The target is the specificity subunit S of a bacterial type I restriction-modification system. Its site is a largely hydrophobic, mostly helical surface, flanked by loops and edged with charged residues.

Target sequence: MQKIFSQTIRFKADDDSDFSDWEEKKLESLLDYEQPTKYLVNSTEYSNKYETPVLTAGKTFLLGYTNEDFGFFENVPVIIFDDFTTANKFVDFKFKAKSSAMKILNKNNNNVDVKFVYEAMQIICFSLGKEHKRYWISEYQKIKIKAPSFLEQTKIANFLSSIDSKTEQVSKQLDNSKQFKKSLLQQMFV

Starting minibinder, 66 residues: MDESQRAFARRIIDKLMLAIMIQRFPDDDDEEAIEEFAKELRERLEEIDSPDDYNELIEELIELIQ

Structure prediction before any mutation:
Amino acid sequence: MQKIFSQTIRFKADDDSDFSDWEEKKLESLLDYEQPTKYLVNSTEYSNKYETPVLTAGKTFLLGYTNEDFGFFENVPVIIFDDFTTANKFVDFKFKAKSSAMKILNKNNNNVDVKFVYEAMQIICFSLGKEHKRYWISEYQKIKIKAPSFLEQTKIANFLSSIDSKTEQVSKQLDNSKQFKKSLLQQMFV
Amino acid sequence: MDESQRAFARRIIDKLMLAIMIQRFPDDDDEEAIEEFAKELRERLEEIDSPDDYNELIEELIELIQ
Repeated sequence: MQKIFSQTIRFKADDDSDFSDWEEKKLESLLDYEQPTKYLVNSTEYSNKYETPVLTAGKTFLLGYTNEDFGFFENVPVIIFDDFTTANKFVDFKFKAKSSAMKILNKNNNNVDVKFVYEAMQIICFSLGKEHKRYWISEYQKIKIKAPSFLEQTKIANFLSSIDSKTEQVSKQLDNSKQFKKSLLQQMFV
Repeated sequence: MDESQRAFARRIIDKLMLAIMIQRFPDDDDEEAIEEFAKELRERLEEIDSPDDYNELIEELIELIQ
């Protein structure tokens, strides 16, 4: 336990100078976008045996895997953003894309932690309008968040990632235990 | 405590709680215990406000993770 969380995160009072550095910033000043055109798959023949994930816009996110060996997006971590619904996901693995509706959001500069910005985006309450439009350029990138120094962004992001990793580890162990118990019970009824 | 900082502290607490609940209630068969655990946290979150309160809760939750 202590090894996973050896760097304890602490929130400080307003009279502590470190927390007084949280500044309001538009998302467009933190993230640049890229169209997925260079990374689009040519084939829709997916297989679980293949290595490279194929991502799309929207809640489905992962369509399958491709055996194509070129045109990967590799400059991770990034956020994939559905330009029509504002659904988004944090990605730290290489991928190919299926939909031209997605935007790939990368850090604007070296003072931005992409995981921190992703987690801040999860707090945003955003309402879709009546019109069909591309929300990143028109509205979403203009939303303001508060961000601390890069050092504090990274501390927060690393702590959140450690919790996510622990959750994944515990979930995998429990799934294996359930399968083992079911197998033992089936053997007892022979 | 800034509202943005409070929102991040709550997000951290939510993630810690999820990890604890998966670890502590692996089969989901104990729905009443799960709901009581969640209720106790919600009541505590309604009463805390200062950075020290959030830091204390975060440290308590870290201690519950194996």

Every structure here is predicted, and every binding outcome is computed from those structures rather than measured.

## Candidate 1

What does p.Ala19Leu do in the binder's first helix?

Result: Predicted binding is improved. Alanine only grazes target Thr167, whereas leucine lies against Lys166, Thr167 and Val170, probably burying more nonpolar surface. This becomes the working design.

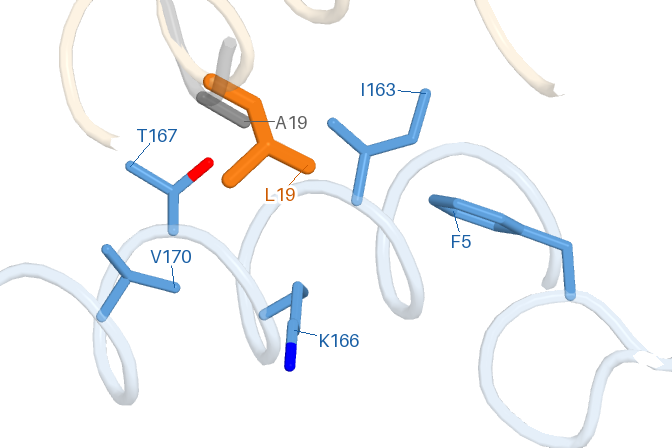
The p.Ala19Leu edit, old side chain gray and new orange, with target Lys166, Thr167 and Val170 in blue. Dashes in these pictures mark polar contacts in a single prediction; the text counts only contacts that most of the models share.

## Candidate 2

How does a charge fare there, with p.Leu19Lys?

Result: The edit is predicted to impair binding severely. No reliable pose emerges, so the new contacts are unknown. Plausibly, lysine sacrifices leucine's packing and is repelled by target Lys166. Binder Leu19 stays.

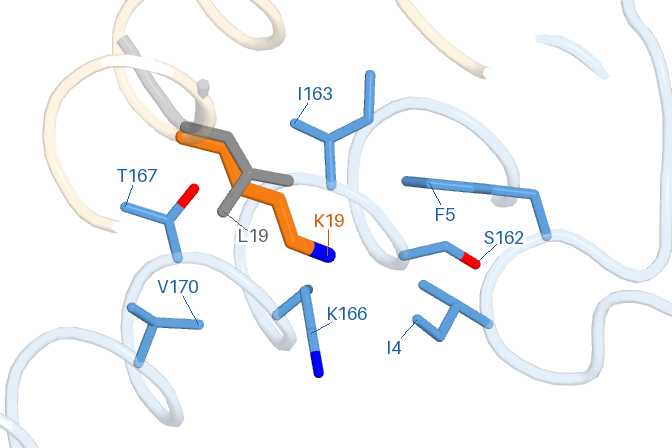
The p.Leu19Lys variant overlaid on the earlier pose, near target Lys166, Thr167 and Val170.

## Candidate 3

What follows from p.Ala7Leu, earlier in that helix?

Result: It underperforms in silico and is dropped. Either side chain meets only target Ile123, so the added bulk finds no new partner. Binder Ile12 also loses target Leu160, which may contribute.

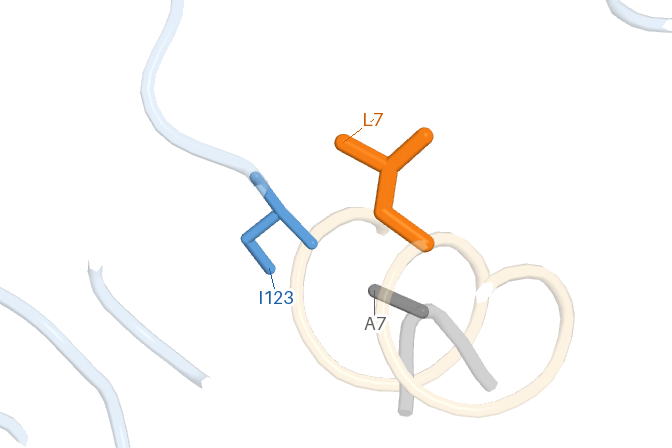
The p.Ala7Leu edit beside target Ile123.

## Candidate 4

And the same exchange two residues along, p.Ala9Leu?

Result: Predicted binding is essentially unchanged. Leucine keeps target Phe11 and adds Phe19, but binder Met1 and Gln5 let go of that same Phe11, perhaps cancelling the gain. Alanine stays.

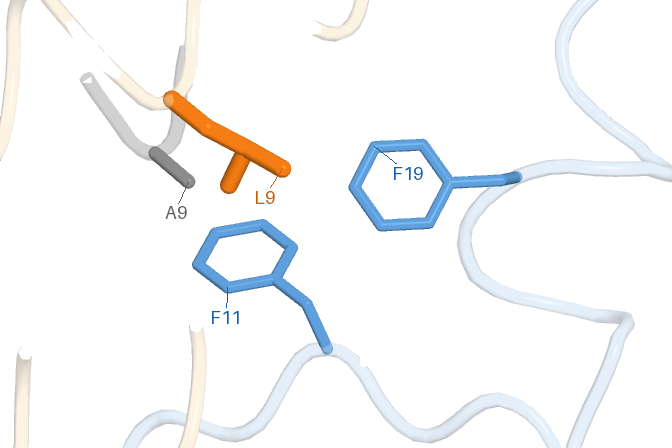
The p.Ala9Leu edit with target Phe11 and Phe19.

## Candidate 5

What does p.Lys15His do midway along the first helix?

Result: It performs about equally in silico. Lysine's salt bridges to target Glu119 and Asp164 become hydrogen bonds, and contact with Leu160 persists. Either polar partner seems to satisfy these acids. Lysine is retained.

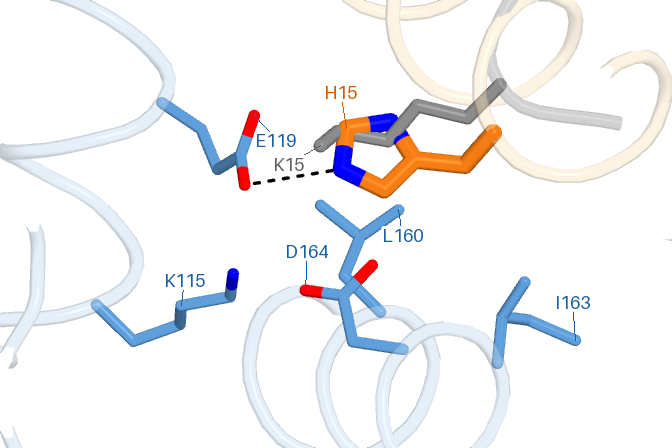
The p.Lys15His edit with target Glu119, Leu160 and Asp164.

## Candidate 6

Does p.Ile65Thr matter in the binder's tail?

Result: Predicted binding barely moves. The smaller, more polar threonine still rests on target Phe5, suggesting that this contact is undemanding. Isoleucine remains.

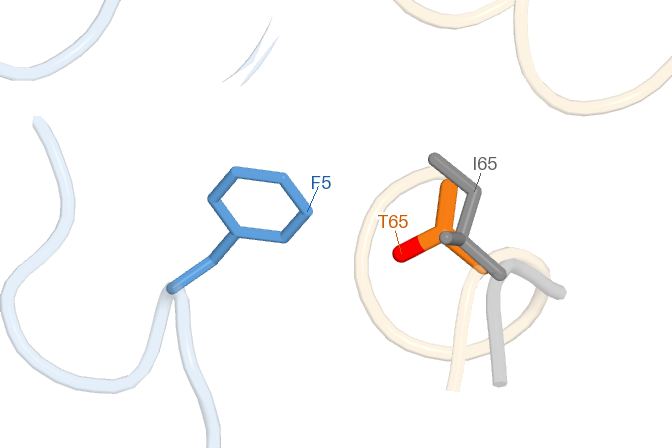
The p.Ile65Thr edit beside target Phe5.

## Candidate 7

What comes of p.Phe8Leu/p.Ile58Val, in the first and third helices?

Result: The pair is predicted to destabilize the complex and is discarded. Binder Phe8 fills a broad target pocket, where leucine keeps Trp22, Ile123 and Ile156 but loses Phe11, Phe116, Glu119, Ala120 and Leu160. Binder residue 58 trades target Phe11 for Phe159. An underfilled pocket is plausible, though neither edit is tested alone.

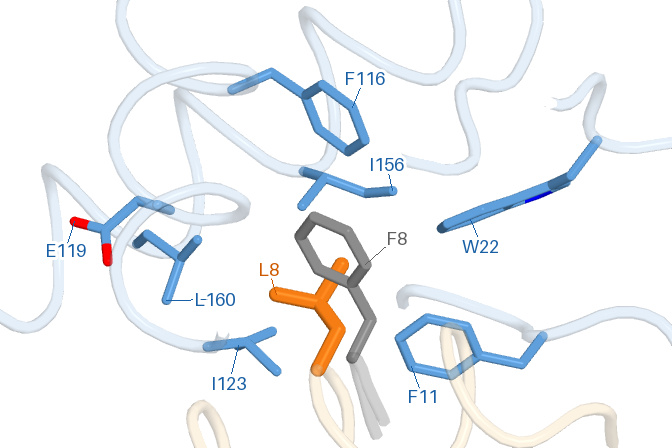
The p.Phe8Leu edit among target Phe11, Trp22, Phe116 and Ile156.

## Candidate 8

How does the first helix take p.Ile12Trp?

Result: Predicted binding is sharply reduced. Tryptophan keeps isoleucine's target partners, Phe11, Phe159 and Leu160, and adds Ile156, but the binder shifts and loses contacts near its N-terminus. The ring is probably too large, and isoleucine stays.

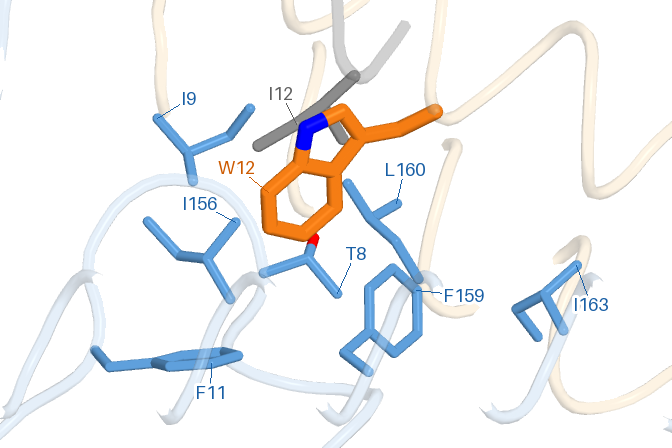
The p.Ile12Trp edit among target Phe11, Ile156, Phe159 and Leu160.

## Candidate 9

Back at position 8, what about p.Phe8Met?

Result: It outperforms the working design in silico and replaces it. Methionine holds most of the target pocket, including Phe11, Trp22 and Phe116, while giving up Ile123 and Leu160. Its flexible chain may fit more comfortably than a rigid ring while reaching farther than leucine.

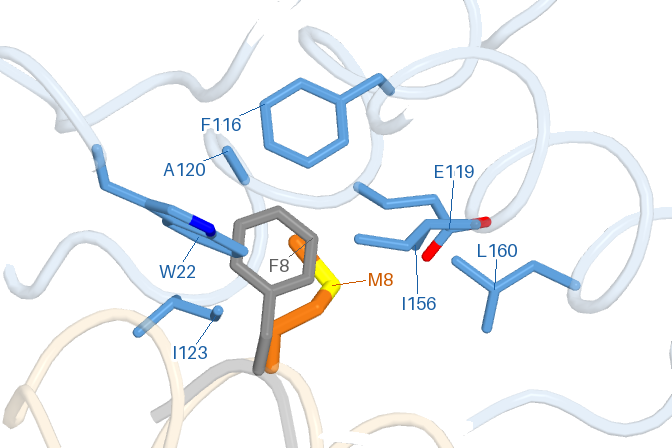
The p.Phe8Met edit among target Trp22, Phe116, Ala120 and Ile156.

## Candidate 10

What if a helix and a loop change together, in p.Leu19Asp/p.Asp28Leu?

Result: The pair is predicted to destabilize the complex greatly. Binder Asp19 hydrogen-bonds to target Thr167 but forfeits leucine's packing. Binder Leu28 touches target Lys181, losing aspartate's salt bridge to it and hydrogen bond to the Ser177 backbone. Either edit could be costly, and neither is kept.

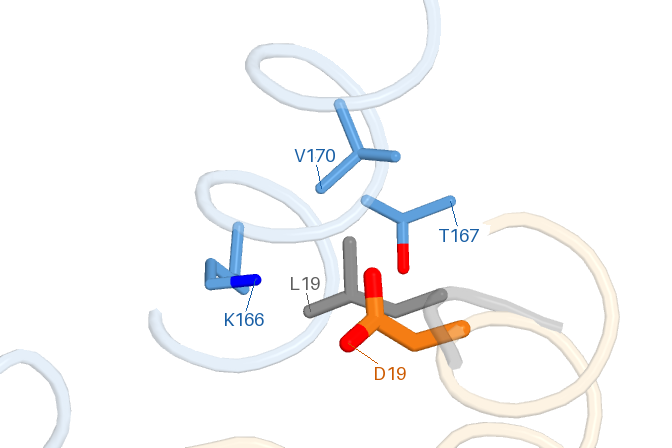
The p.Leu19Asp edit with target Lys166, Thr167 and Val170.

## Candidate 11

What does a ring bring to the first helix in p.Arg10Tyr?

Result: Predicted binding is much the same. Arginine merely brushes target Phe189 and tyrosine finds no lasting partner, so the position appears peripheral. Arginine remains.

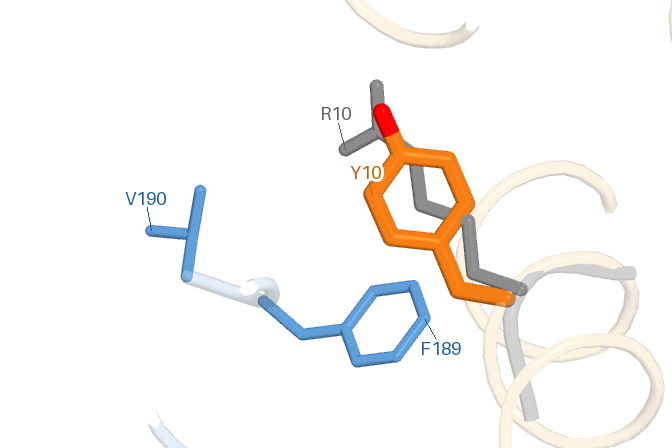
The p.Arg10Tyr edit with target Phe189 and Val190.

## Candidate 12

How does a shorter acid, p.Glu59Asp, serve the third helix?

Result: The designs are roughly level in silico. Glutamate leans on target Thr8, while aspartate forms a salt bridge with target Arg10. Hydrophobic contacts lost at binder Leu19 and Ile58 may offset this. Glutamate stays.

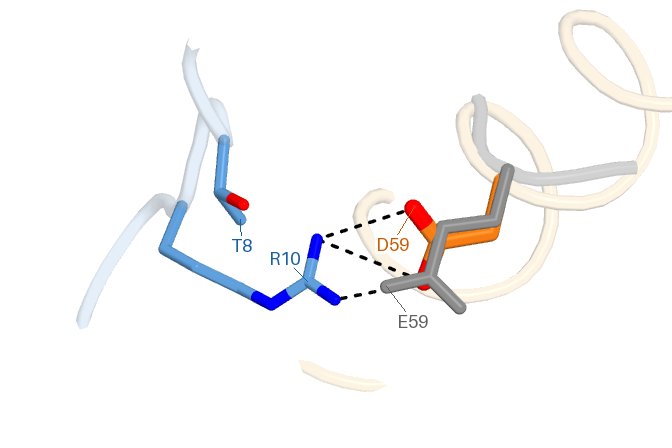
The p.Glu59Asp edit with target Thr8 and Arg10.

## Candidate 13

What happens with p.Leu16Trp in the first helix?

Result: It underperforms by a wide margin in silico and is dropped. Tryptophan adds target Phe159 to leucine's Phe5 and Ile163, yet distant binder residues Ser4, Pro26 and Pro51 lose contacts. Despite new packing elsewhere, its bulk may disturb how the binder sits.

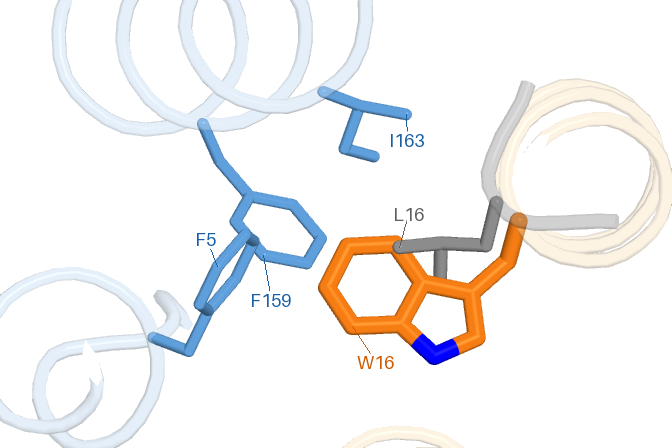
The p.Leu16Trp edit among target Phe5, Phe159 and Ile163.

## Candidate 14

Does p.Glu31Ser, in the second helix, make a difference?

Result: Predicted binding is practically unchanged. Serine gives up glutamate's contact with target Phe180, which apparently contributes little. The edit is not adopted.

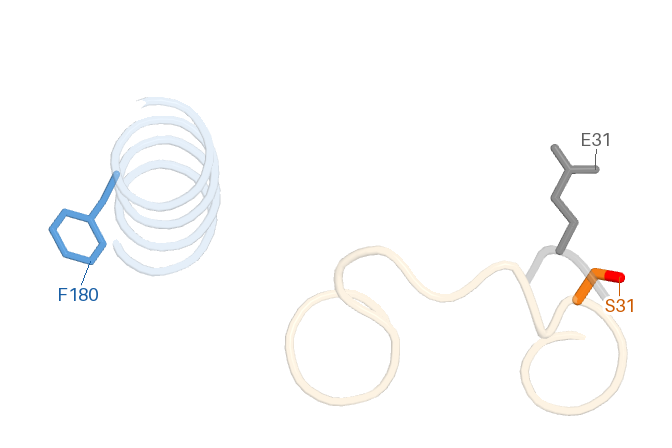
The p.Glu31Ser edit with target Phe180.

## Candidate 15

What about p.Pro26Lys/p.Ile62Ala, late in the first and third helices?

Result: The pair is predicted to improve binding and enters the working design. Where proline meets only target Leu174, lysine also reaches Val170 and hydrogen-bonds to Gln173 and, through its own backbone, Lys178. Binder Ala62 keeps target Phe5 but loses Phe159. Replacing proline may help, but the credit cannot be divided.

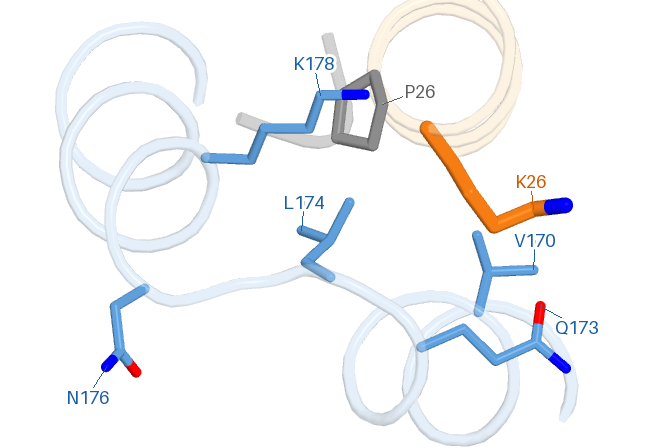
The p.Pro26Lys edit with target Val170, Gln173, Leu174 and Lys178.

## Candidate 16

How does p.Ile20Val/p.Ile22Leu play out in the first helix?

Result: It is predicted to stabilize the complex, and both edits carry forward. Binder position 20 makes no persistent target contact either way. Position 22 moves from target Val170 and Lys182 to Leu174 and Leu184, and binder Leu18 and Met21 also reach target Leu184. This hydrophobic cluster may explain the pair's gain.

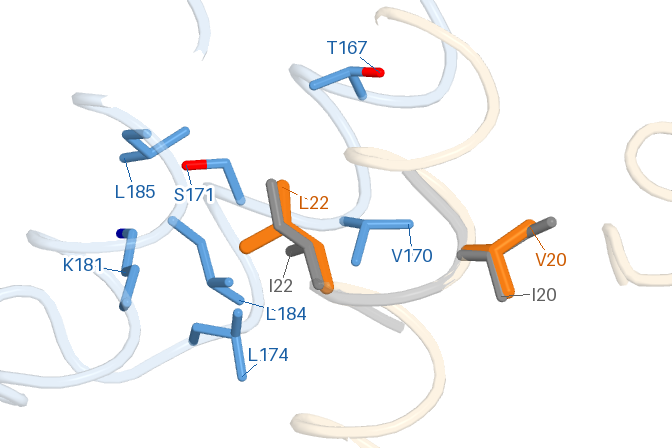
The p.Ile20Val/p.Ile22Leu edits with target Val170, Leu174 and Leu184.

## Candidate 17

What if one side chain in that helix shrinks and another grows, in p.Ile12Val/p.Leu18Phe?

Result: Predicted binding is about unchanged. Binder Val12 holds target Phe159 and Leu160 but swaps Phe11 for Ile9. Binder Phe18 leaves target Leu184 and Met188 for a wider patch including Phe189. The edits may be neutral or may cancel, and neither is kept.

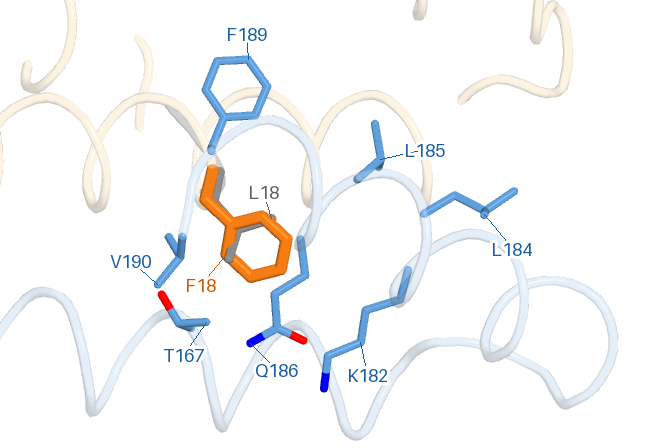
The p.Leu18Phe edit with target Leu184, Leu185 and Phe189.

## Candidate 18

What do aromatics in the first and third helices do, in p.Gln5Trp/p.Ala62Tyr?

Result: They are predicted to impair binding and are set aside. Binder Trp5 keeps target Trp22 but loses Phe11. Binder Tyr62 reaches target Gln7 and Phe159, where alanine only skims Phe5 and Thr8. Poorer coverage of target Phe11 may matter, but either edit could be responsible.

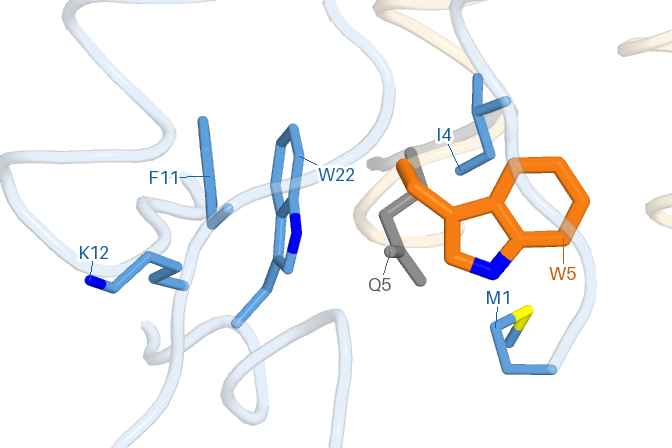
The p.Gln5Trp edit with target Phe11 and Trp22.

## What the predictions favor

The best design is candidate 16, which carries p.Phe8Met/p.Ala19Leu/p.Ile20Val/p.Ile22Leu/p.Pro26Lys/p.Ile62Ala and far outperforms the start in silico.

Final sequence: MDESQRAMARRIIDKLMLLVMLQRFKDDDDEEAIEEFAKELRERLEEIDSPDDYNELIEELAELIQ

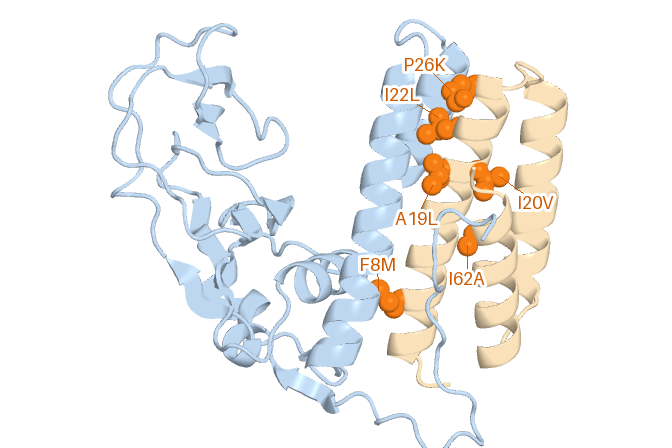
The final complex, target pale blue and binder pale orange, with side chains that differ from the start as orange spheres.

The predictions favor a long first helix with a stripe of medium-sized hydrophobic side chains. Binder Met8 occupies the pocket by target Trp22 and Phe116, binder Ile12 and Leu16 cover target Phe159, Leu160 and Ile163, and binder Leu19 meets target Thr167 and Val170. Farther along, binder Leu18, Met21 and Leu22 gather around target Leu184, and binder Lys26 lies against target Leu174, although the evidence for positions 22 and 26 comes from paired edits.

Beside the stripe, the models place polar partners, binder Arg11 and Lys15, against the target's acidic Glu119 and Asp164, with histidine also tolerated at 15. Binder positions 10, 31, 59 and 65 accept the substitutions tried. The predictions argue against tryptophan at 12 or 16, charge at 19 and, less certainly, leucine at 8: along this stripe, they favor nonpolar side chains sized to the space available.